User: The target is the NB-ARC and TPR domain protein from Lasallia pustulata.

Target sequence: MAEAEAMYRRALEGSEKAWGPEHTSTLDTVDNLGNLYNNQGKMAEAEAMYRRALEGYEKAWGPEHTSTLDTINKLGVLYADQGKMAEAEAMYRRALEGYEKAWGPR

Starting nanobody, numbered sequentially along the chain: EVKLVESGGGLVQPGGSLRLSCAASGRTASLVLVGWYRQTPGKQRDLVAGIYVLDRTIYGDSVKGRFTISRDNTKNTVYLQMNSLKPEDTAVYYCAATRGFSPDPGDLAYWGQGTQVTVSS

Backbone model:
Amino acid sequence: MAEAEAMYRRALEGSEKAWGPEHTSTLDTVDNLGNLYNNQGKMAEAEAMYRRALEGYEKAWGPEHTSTLDTINKLGVLYADQGKMAEAEAMYRRALEGYEKAWGPR
Amino acid sequence: EVKLVESGGGLVQPGGSLRLSCAASGRTASLVLVGWYRQTPGKQRDLVAGIYVLDRTIYGDSVKGRFTISRDNTKNTVYLQMNSLKPEDTAVYYCAATRGFSPDPGDLAYWGQGTQVTVSS
Repeated sequence: MAEAEAMYRRALEGSEKAWGPEHTSTLDTVDNLGNLYNNQGKMAEAEAMYRRALEGYEKAWGPEHTSTLDTINKLGVLYADQGKMAEAEAMYRRALEGYEKAWGPR
Repeated sequence: EVKLVESGGGLVQPGGSLRLSCAASGRTASLVLVGWYRQTPGKQRDLVAGIYVLDRTIYGDSVKGRFTISRDNTKNTVYLQMNSLKPEDTAVYYCAATRGFSPDPGDLAYWGQGTQVTVSS
């Protein structure tokens, strides 16, 4: 628990200092903290991290970039694990529609 | 954790039908893709059919029009209806699942132990 979280928190502090809180390298670390919190069952903390990453990725690369879509999927998974099925399905619909545009046979 | 248990395999004559079932238990609500894969000795596992959240489906080219994947969410079970079976359909059939969108066998997180399907006269 503590070693991985401490490592990601140090990386986050470094990235924020070097590039700012919304740089994509900083957002990658935010996403990793979300994954860690999710694995620990800390759902509220995971959601906060994923929402921060989502907002940043949308601004940086737009709503259909793979990093944006992967984060939307992670929110869907998080909601589904909590039994919040309507919220999960809304996220999955966004992710699926985006993947079909980005990764279709074209 | 997720456990996948396949059933419904067996011996069938060419032209026959089988229905495979994949019963899922554990943390299944967040699964994004559940699919059927098959393997013959010495070969890699190949996609047969997959079903995504919102019931979007995909099929391997060799089974289109003959196989149908479906899901009953109240039973946490995914089905593969296999019609017009051919000897080349003979394989071990695996149920697999993941919380991602890639259907590549290398990207699946959970696998059942497999069920043998043999199509022989």

Structures and effects on binding are all a prediction model's judgments, not measurements.

What does the first trial, S30R in the binder, do?

Expert: S30, in CDR1, rests against target V77, hydrogen-bonds to D81 and makes a backbone hydrogen bond with Y92. Arginine is predicted to be severely damaging. The model cannot place this variant confidently, perhaps because the site depends on serine's small size and hydroxyl.

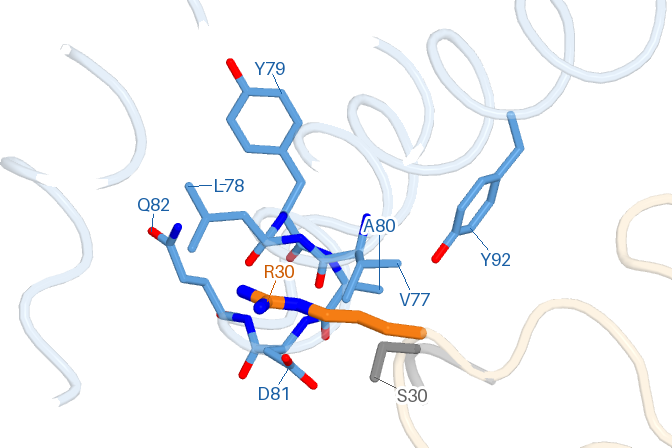
S30R is overlaid on the earlier pose near target V77, D81 and Y92, with the old side chain gray, the new one orange and target residues blue. Dashes in these pictures mark polar contacts in a single prediction; some don't hold up in repeat predictions, and the text doesn't count them.

User: What about V53K?

Expert: V53, in CDR2, lies against target Y92. The change comes out far behind the starting design in the prediction. No reliable pose emerges; a long, charged side chain probably suits the aromatic ring less than compact valine does.

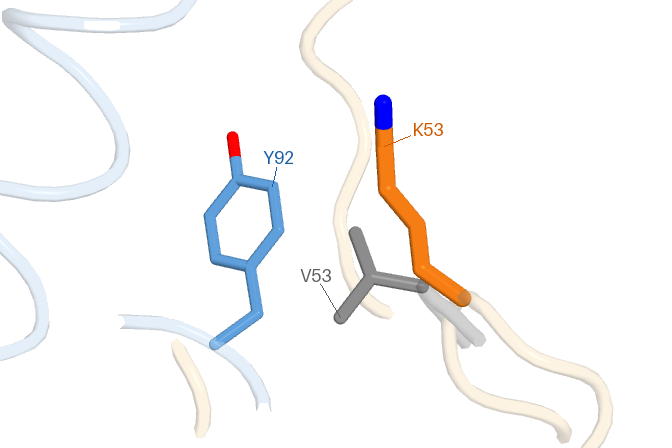
V53K is shown beside target Y92.

User: And A29L?

Expert: A29, in CDR1, only grazes target A80 and M85. Leucine is predicted to be neutral and is not kept. It brushes the same pair, while binder L54 gains contact with target L96. Position 29 seems too peripheral for the extra bulk to matter.

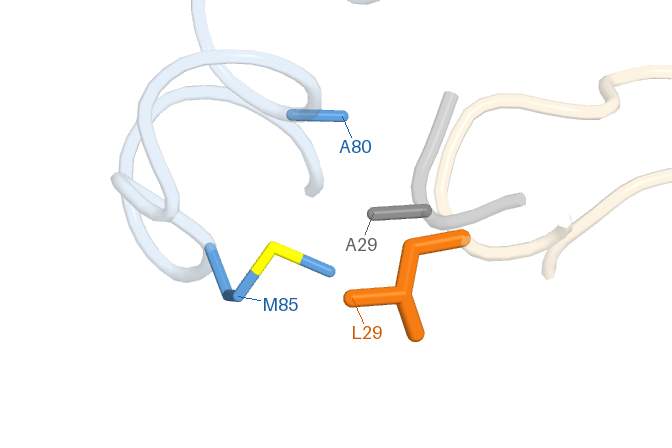
A29L appears with target A80 and M85.

User: How does R99L fare?

Expert: R99, in CDR3, leans on target V77 and shares a backbone hydrogen bond with N73. By the model, the variant is much less likely to bind. Its placement is uncertain, and branched leucine may fail to reproduce the reach of arginine's flexible chain.

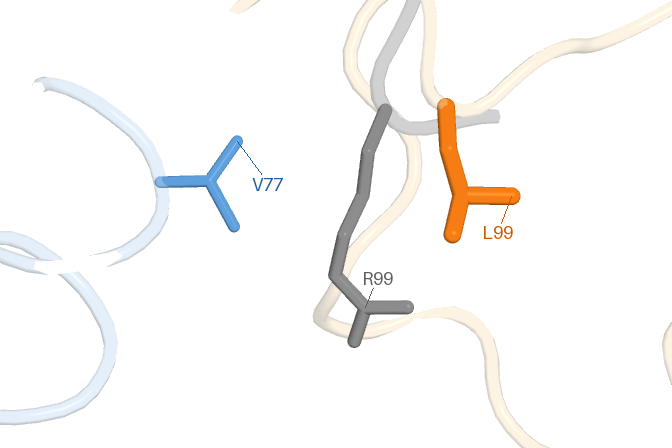
R99L is drawn next to target V77.

User: What happens with V32K?

Expert: V32, in CDR1, contacts target Y92. Lysine is predicted to be strongly deleterious. The model settles on no convincing arrangement, plausibly because burying a charge against that ring is costly.

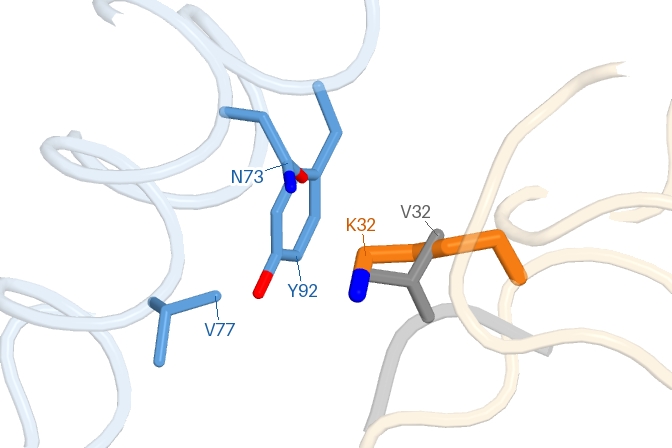
V32K is shown among target N73, V77 and Y92.

User: And R99W?

Expert: This replaces the arginine that meets target N73 and V77. Tryptophan falls far behind in the prediction, with no dependable pose. Bulk alone apparently cannot substitute for arginine's shape or charge.

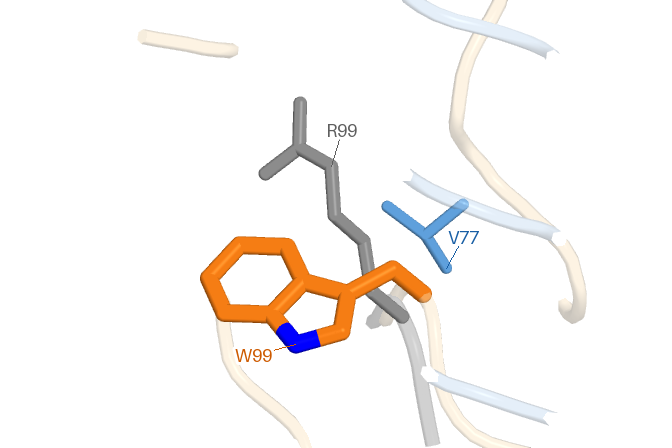
R99W appears beside target V77.

User: What does S30Y do?

Expert: It removes the serine touching target V77, D81 and Y92. The change is predicted to be highly damaging, and the complex is left unresolved. Tyrosine has a hydroxyl too, but its ring probably holds that group too far out and crowds the site.

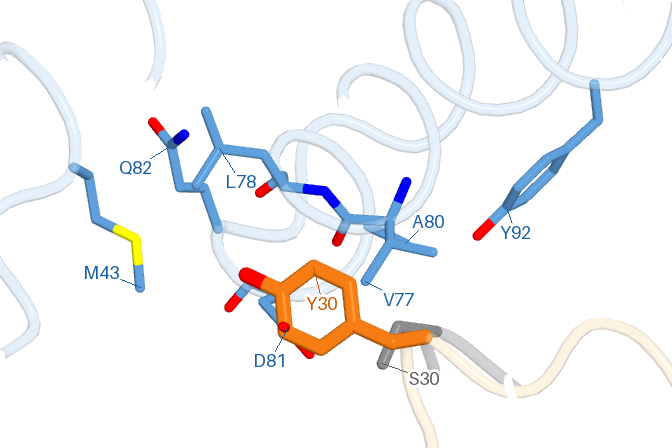
S30Y is overlaid on the earlier pose near target V77, A80, D81 and Y92.

User: And S30G?

Expert: The same serine, hydrogen-bonded to target D81, now loses its side chain. Binding is far less likely, by the model, and no trustworthy pose results. Glycine cannot crowd anything, which suggests that serine contributes through its hydrogen bonding or by restraining the loop.

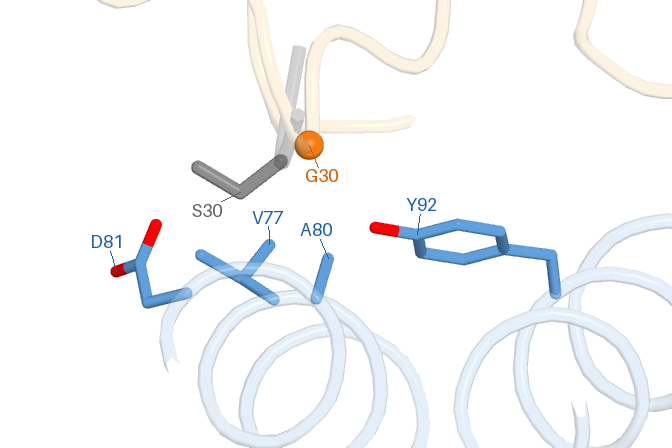
S30G is shown with target V77, A80, D81 and Y92.

User: How about T57I?

Expert: T57, in CDR2, has no lasting contact with the target. Isoleucine is predicted to be beneficial, and this variant replaces the start as the current lead. I57 makes no steady contact either, so the contacts do not explain the gain.

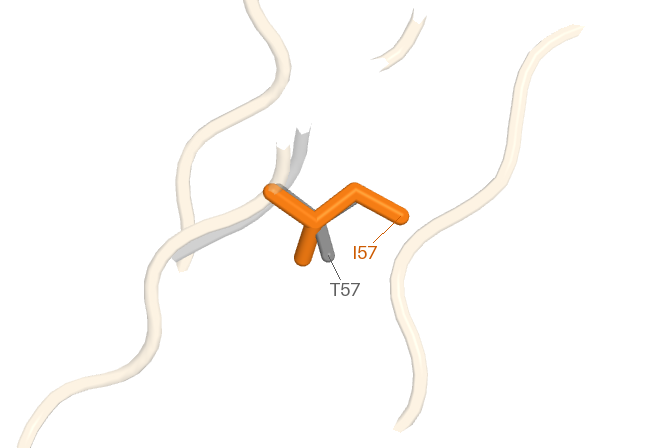
T57I is shown with no target residue near enough to draw.

User: What does L54K do to the current lead?

Expert: L54, in CDR2, nestles against target E89, R93 and L96. Lysine comes out far behind in the prediction and yields no confident placement. Although it could in principle pair with E89, this helical patch probably favors nonpolar packing against L96 and the carbon stems of the charged residues.

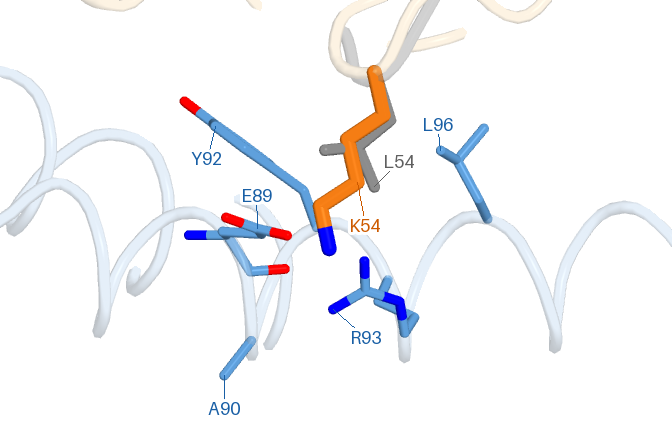
L54K is overlaid on the earlier pose near target E89, R93 and L96.

User: And R99L, now alongside T57I?

Expert: R99 still meets target N73 and V77. Leucine is again predicted to be very deleterious, leaving the binding geometry uncertain. The preference for arginine's reach or charge seems to persist in this background.

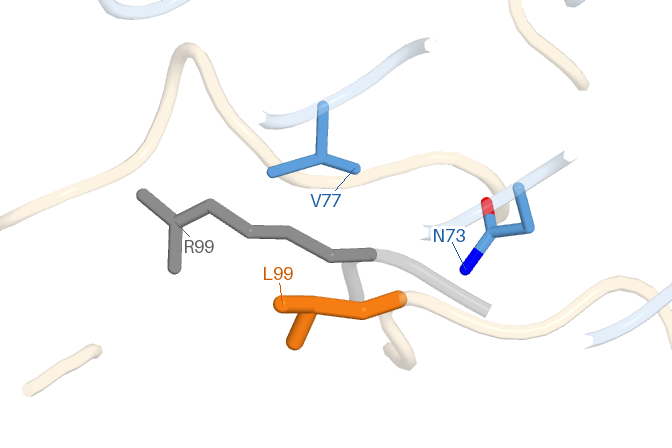
R99L is drawn with target N73 and V77.

User: What about V53M?

Expert: V53 sits against target Y92. Methionine comes out behind the current lead in the prediction, a plain loss though smaller than lysine's. It also lacks a reliable pose. Being nonpolar may soften the penalty, but valine's short, branched shape appears to matter too.

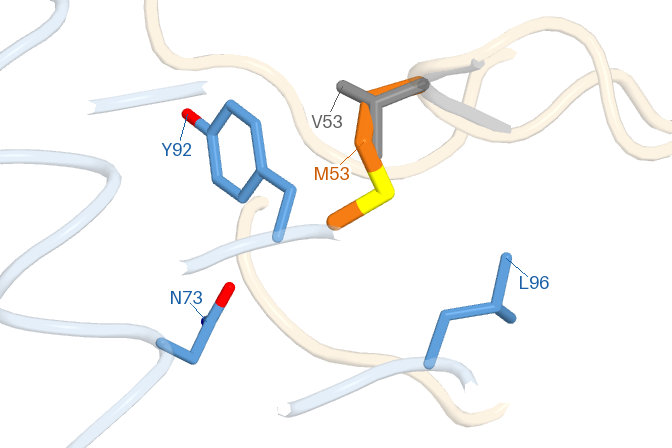
V53M appears among target N73, Y92 and L96.

User: How does Y52F fare?

Expert: Y52, in CDR2, just skims target L96. Phenylalanine is predicted to be advantageous and joins T57I in the current lead. F52 packs against target W103, and binder I58 gains contact with target R106. Dropping the hydroxyl may let the ring settle against the tryptophan without burying a polar group.

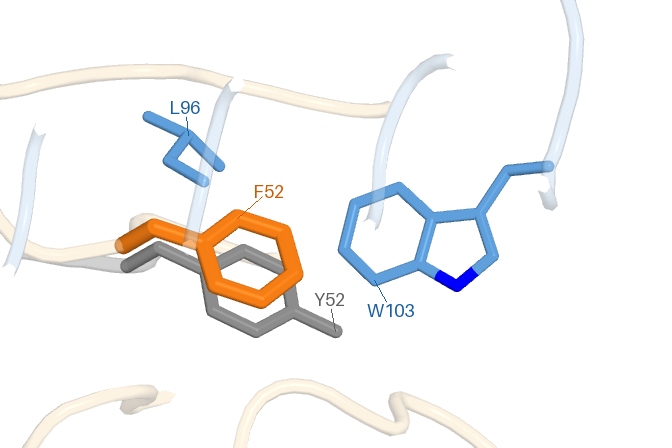
Y52F is shown with target L96 and W103.

User: And S30Y on this background?

Expert: S30 retains its contacts with target V77, D81 and Y92. By the model, tyrosine again makes binding much less likely. No clear pose is found, suggesting that the CDR2 changes cannot make up for losing serine's fit.

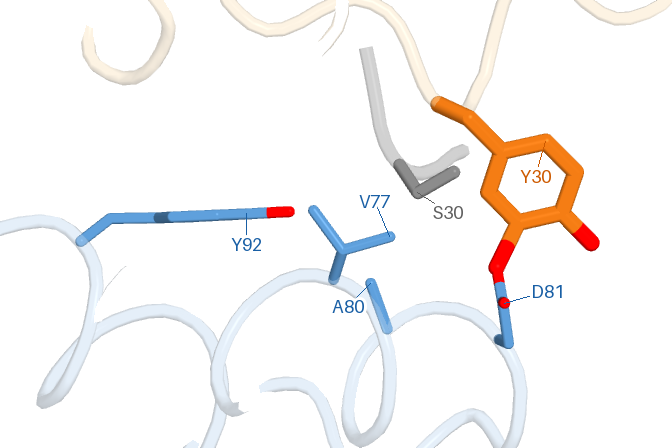
S30Y is drawn near target V77, A80, D81 and Y92.

User: What happens with F52Y+I58F?

Expert: In CDR2, F52 rests on target W103 and I58 on target R106. The pair is predicted to be heavily damaging and is dropped. Y52 has no steady target contact, while F58 still lies against R106. Losing the W103 contact probably contributes, given the Y52F trial, but the share due to I58F is unclear.

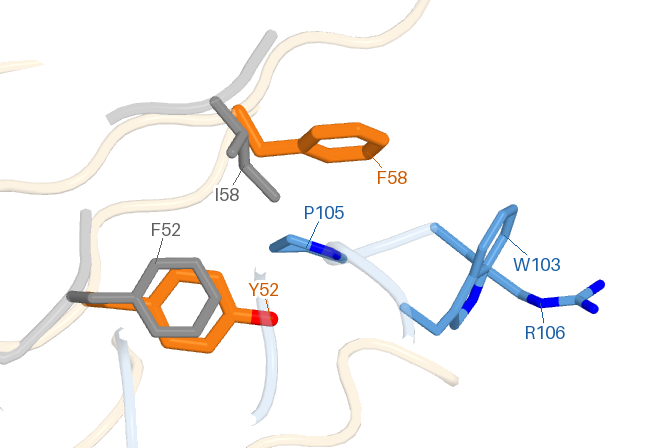
F52Y+I58F is shown beside target W103, P105 and R106.

User: And G100R+P103R?

Expert: In the binder's CDR3, G100 lightly touches target N73, and P103 has no consistent partner. Together the changes come out ahead in the prediction and enter the current lead. Binder R100 still only grazes N73, and binder R103 sits near target R106, a potentially repulsive pairing. Meanwhile, binder F101 gains a backbone hydrogen bond with target N73 and packing against Y92. Replacing glycine and proline may reshape the loop around F101, but neither change can be credited alone.

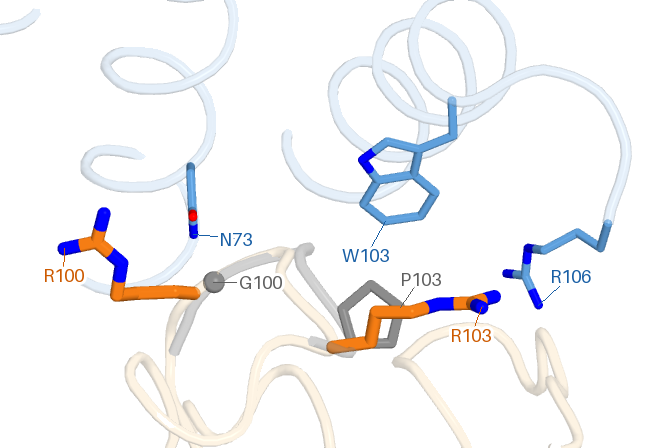
G100R+P103R appears with target N73, W103 and R106.

User: Which design is best overall?

Expert: The one carrying Y52F+T57I+G100R+P103R. It comes out far ahead of the start in the prediction, though confidence in its modelled interface is only moderate.

Final sequence: EVKLVESGGGLVQPGGSLRLSCAASGRTASLVLVGWYRQTPGKQRDLVAGIFVLDRIIYGDSVKGRFTISRDNTKNTVYLQMNSLKPEDTAVYYCAATRRFSRDPGDLAYWGQGTQVTVSS

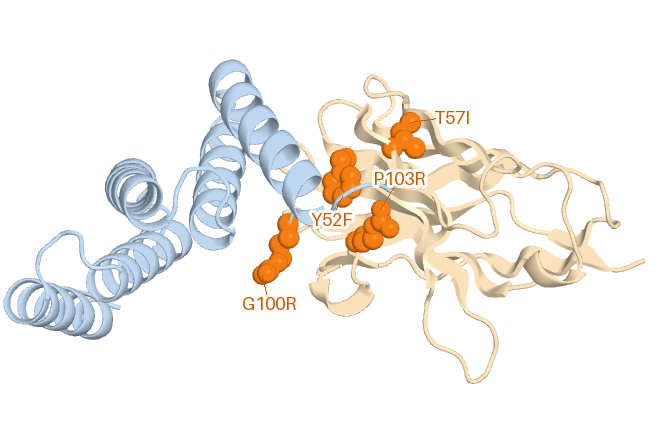
The whole final complex is shown with the target pale blue, the binder pale orange and side chains that differ from the start as orange spheres.

User: What does this target want from a binder?

Expert: The predictions favor closely fitted side chains along its helices. At binder position 30 that means serine, small and able to hydrogen-bond to target D81. They favor compact valines at 32 and 53 against target Y92, leucine at 54 across target E89, R93 and L96, and arginine at 99 beside target N73 and V77. Phenylalanine is preferred to tyrosine at 52, where it meets target W103.

In the modelled complex, binder F101 spreads across target N73, Y92, A95, L96 and Y99, while binder R27 and R56 form salt bridges with target D81 and E100, respectively. These look worth keeping, although no trial changes them. The predictions also favor binder I57 and the R100 and R103 pair, whose own contacts do not account for their benefit.

The changes to avoid, by the model, are lysine at the nonpolar positions 32, 53 and 54, methionine at 53, bulky residues or glycine at 30, leucine or tryptophan at 99, and the combination F52Y+I58F.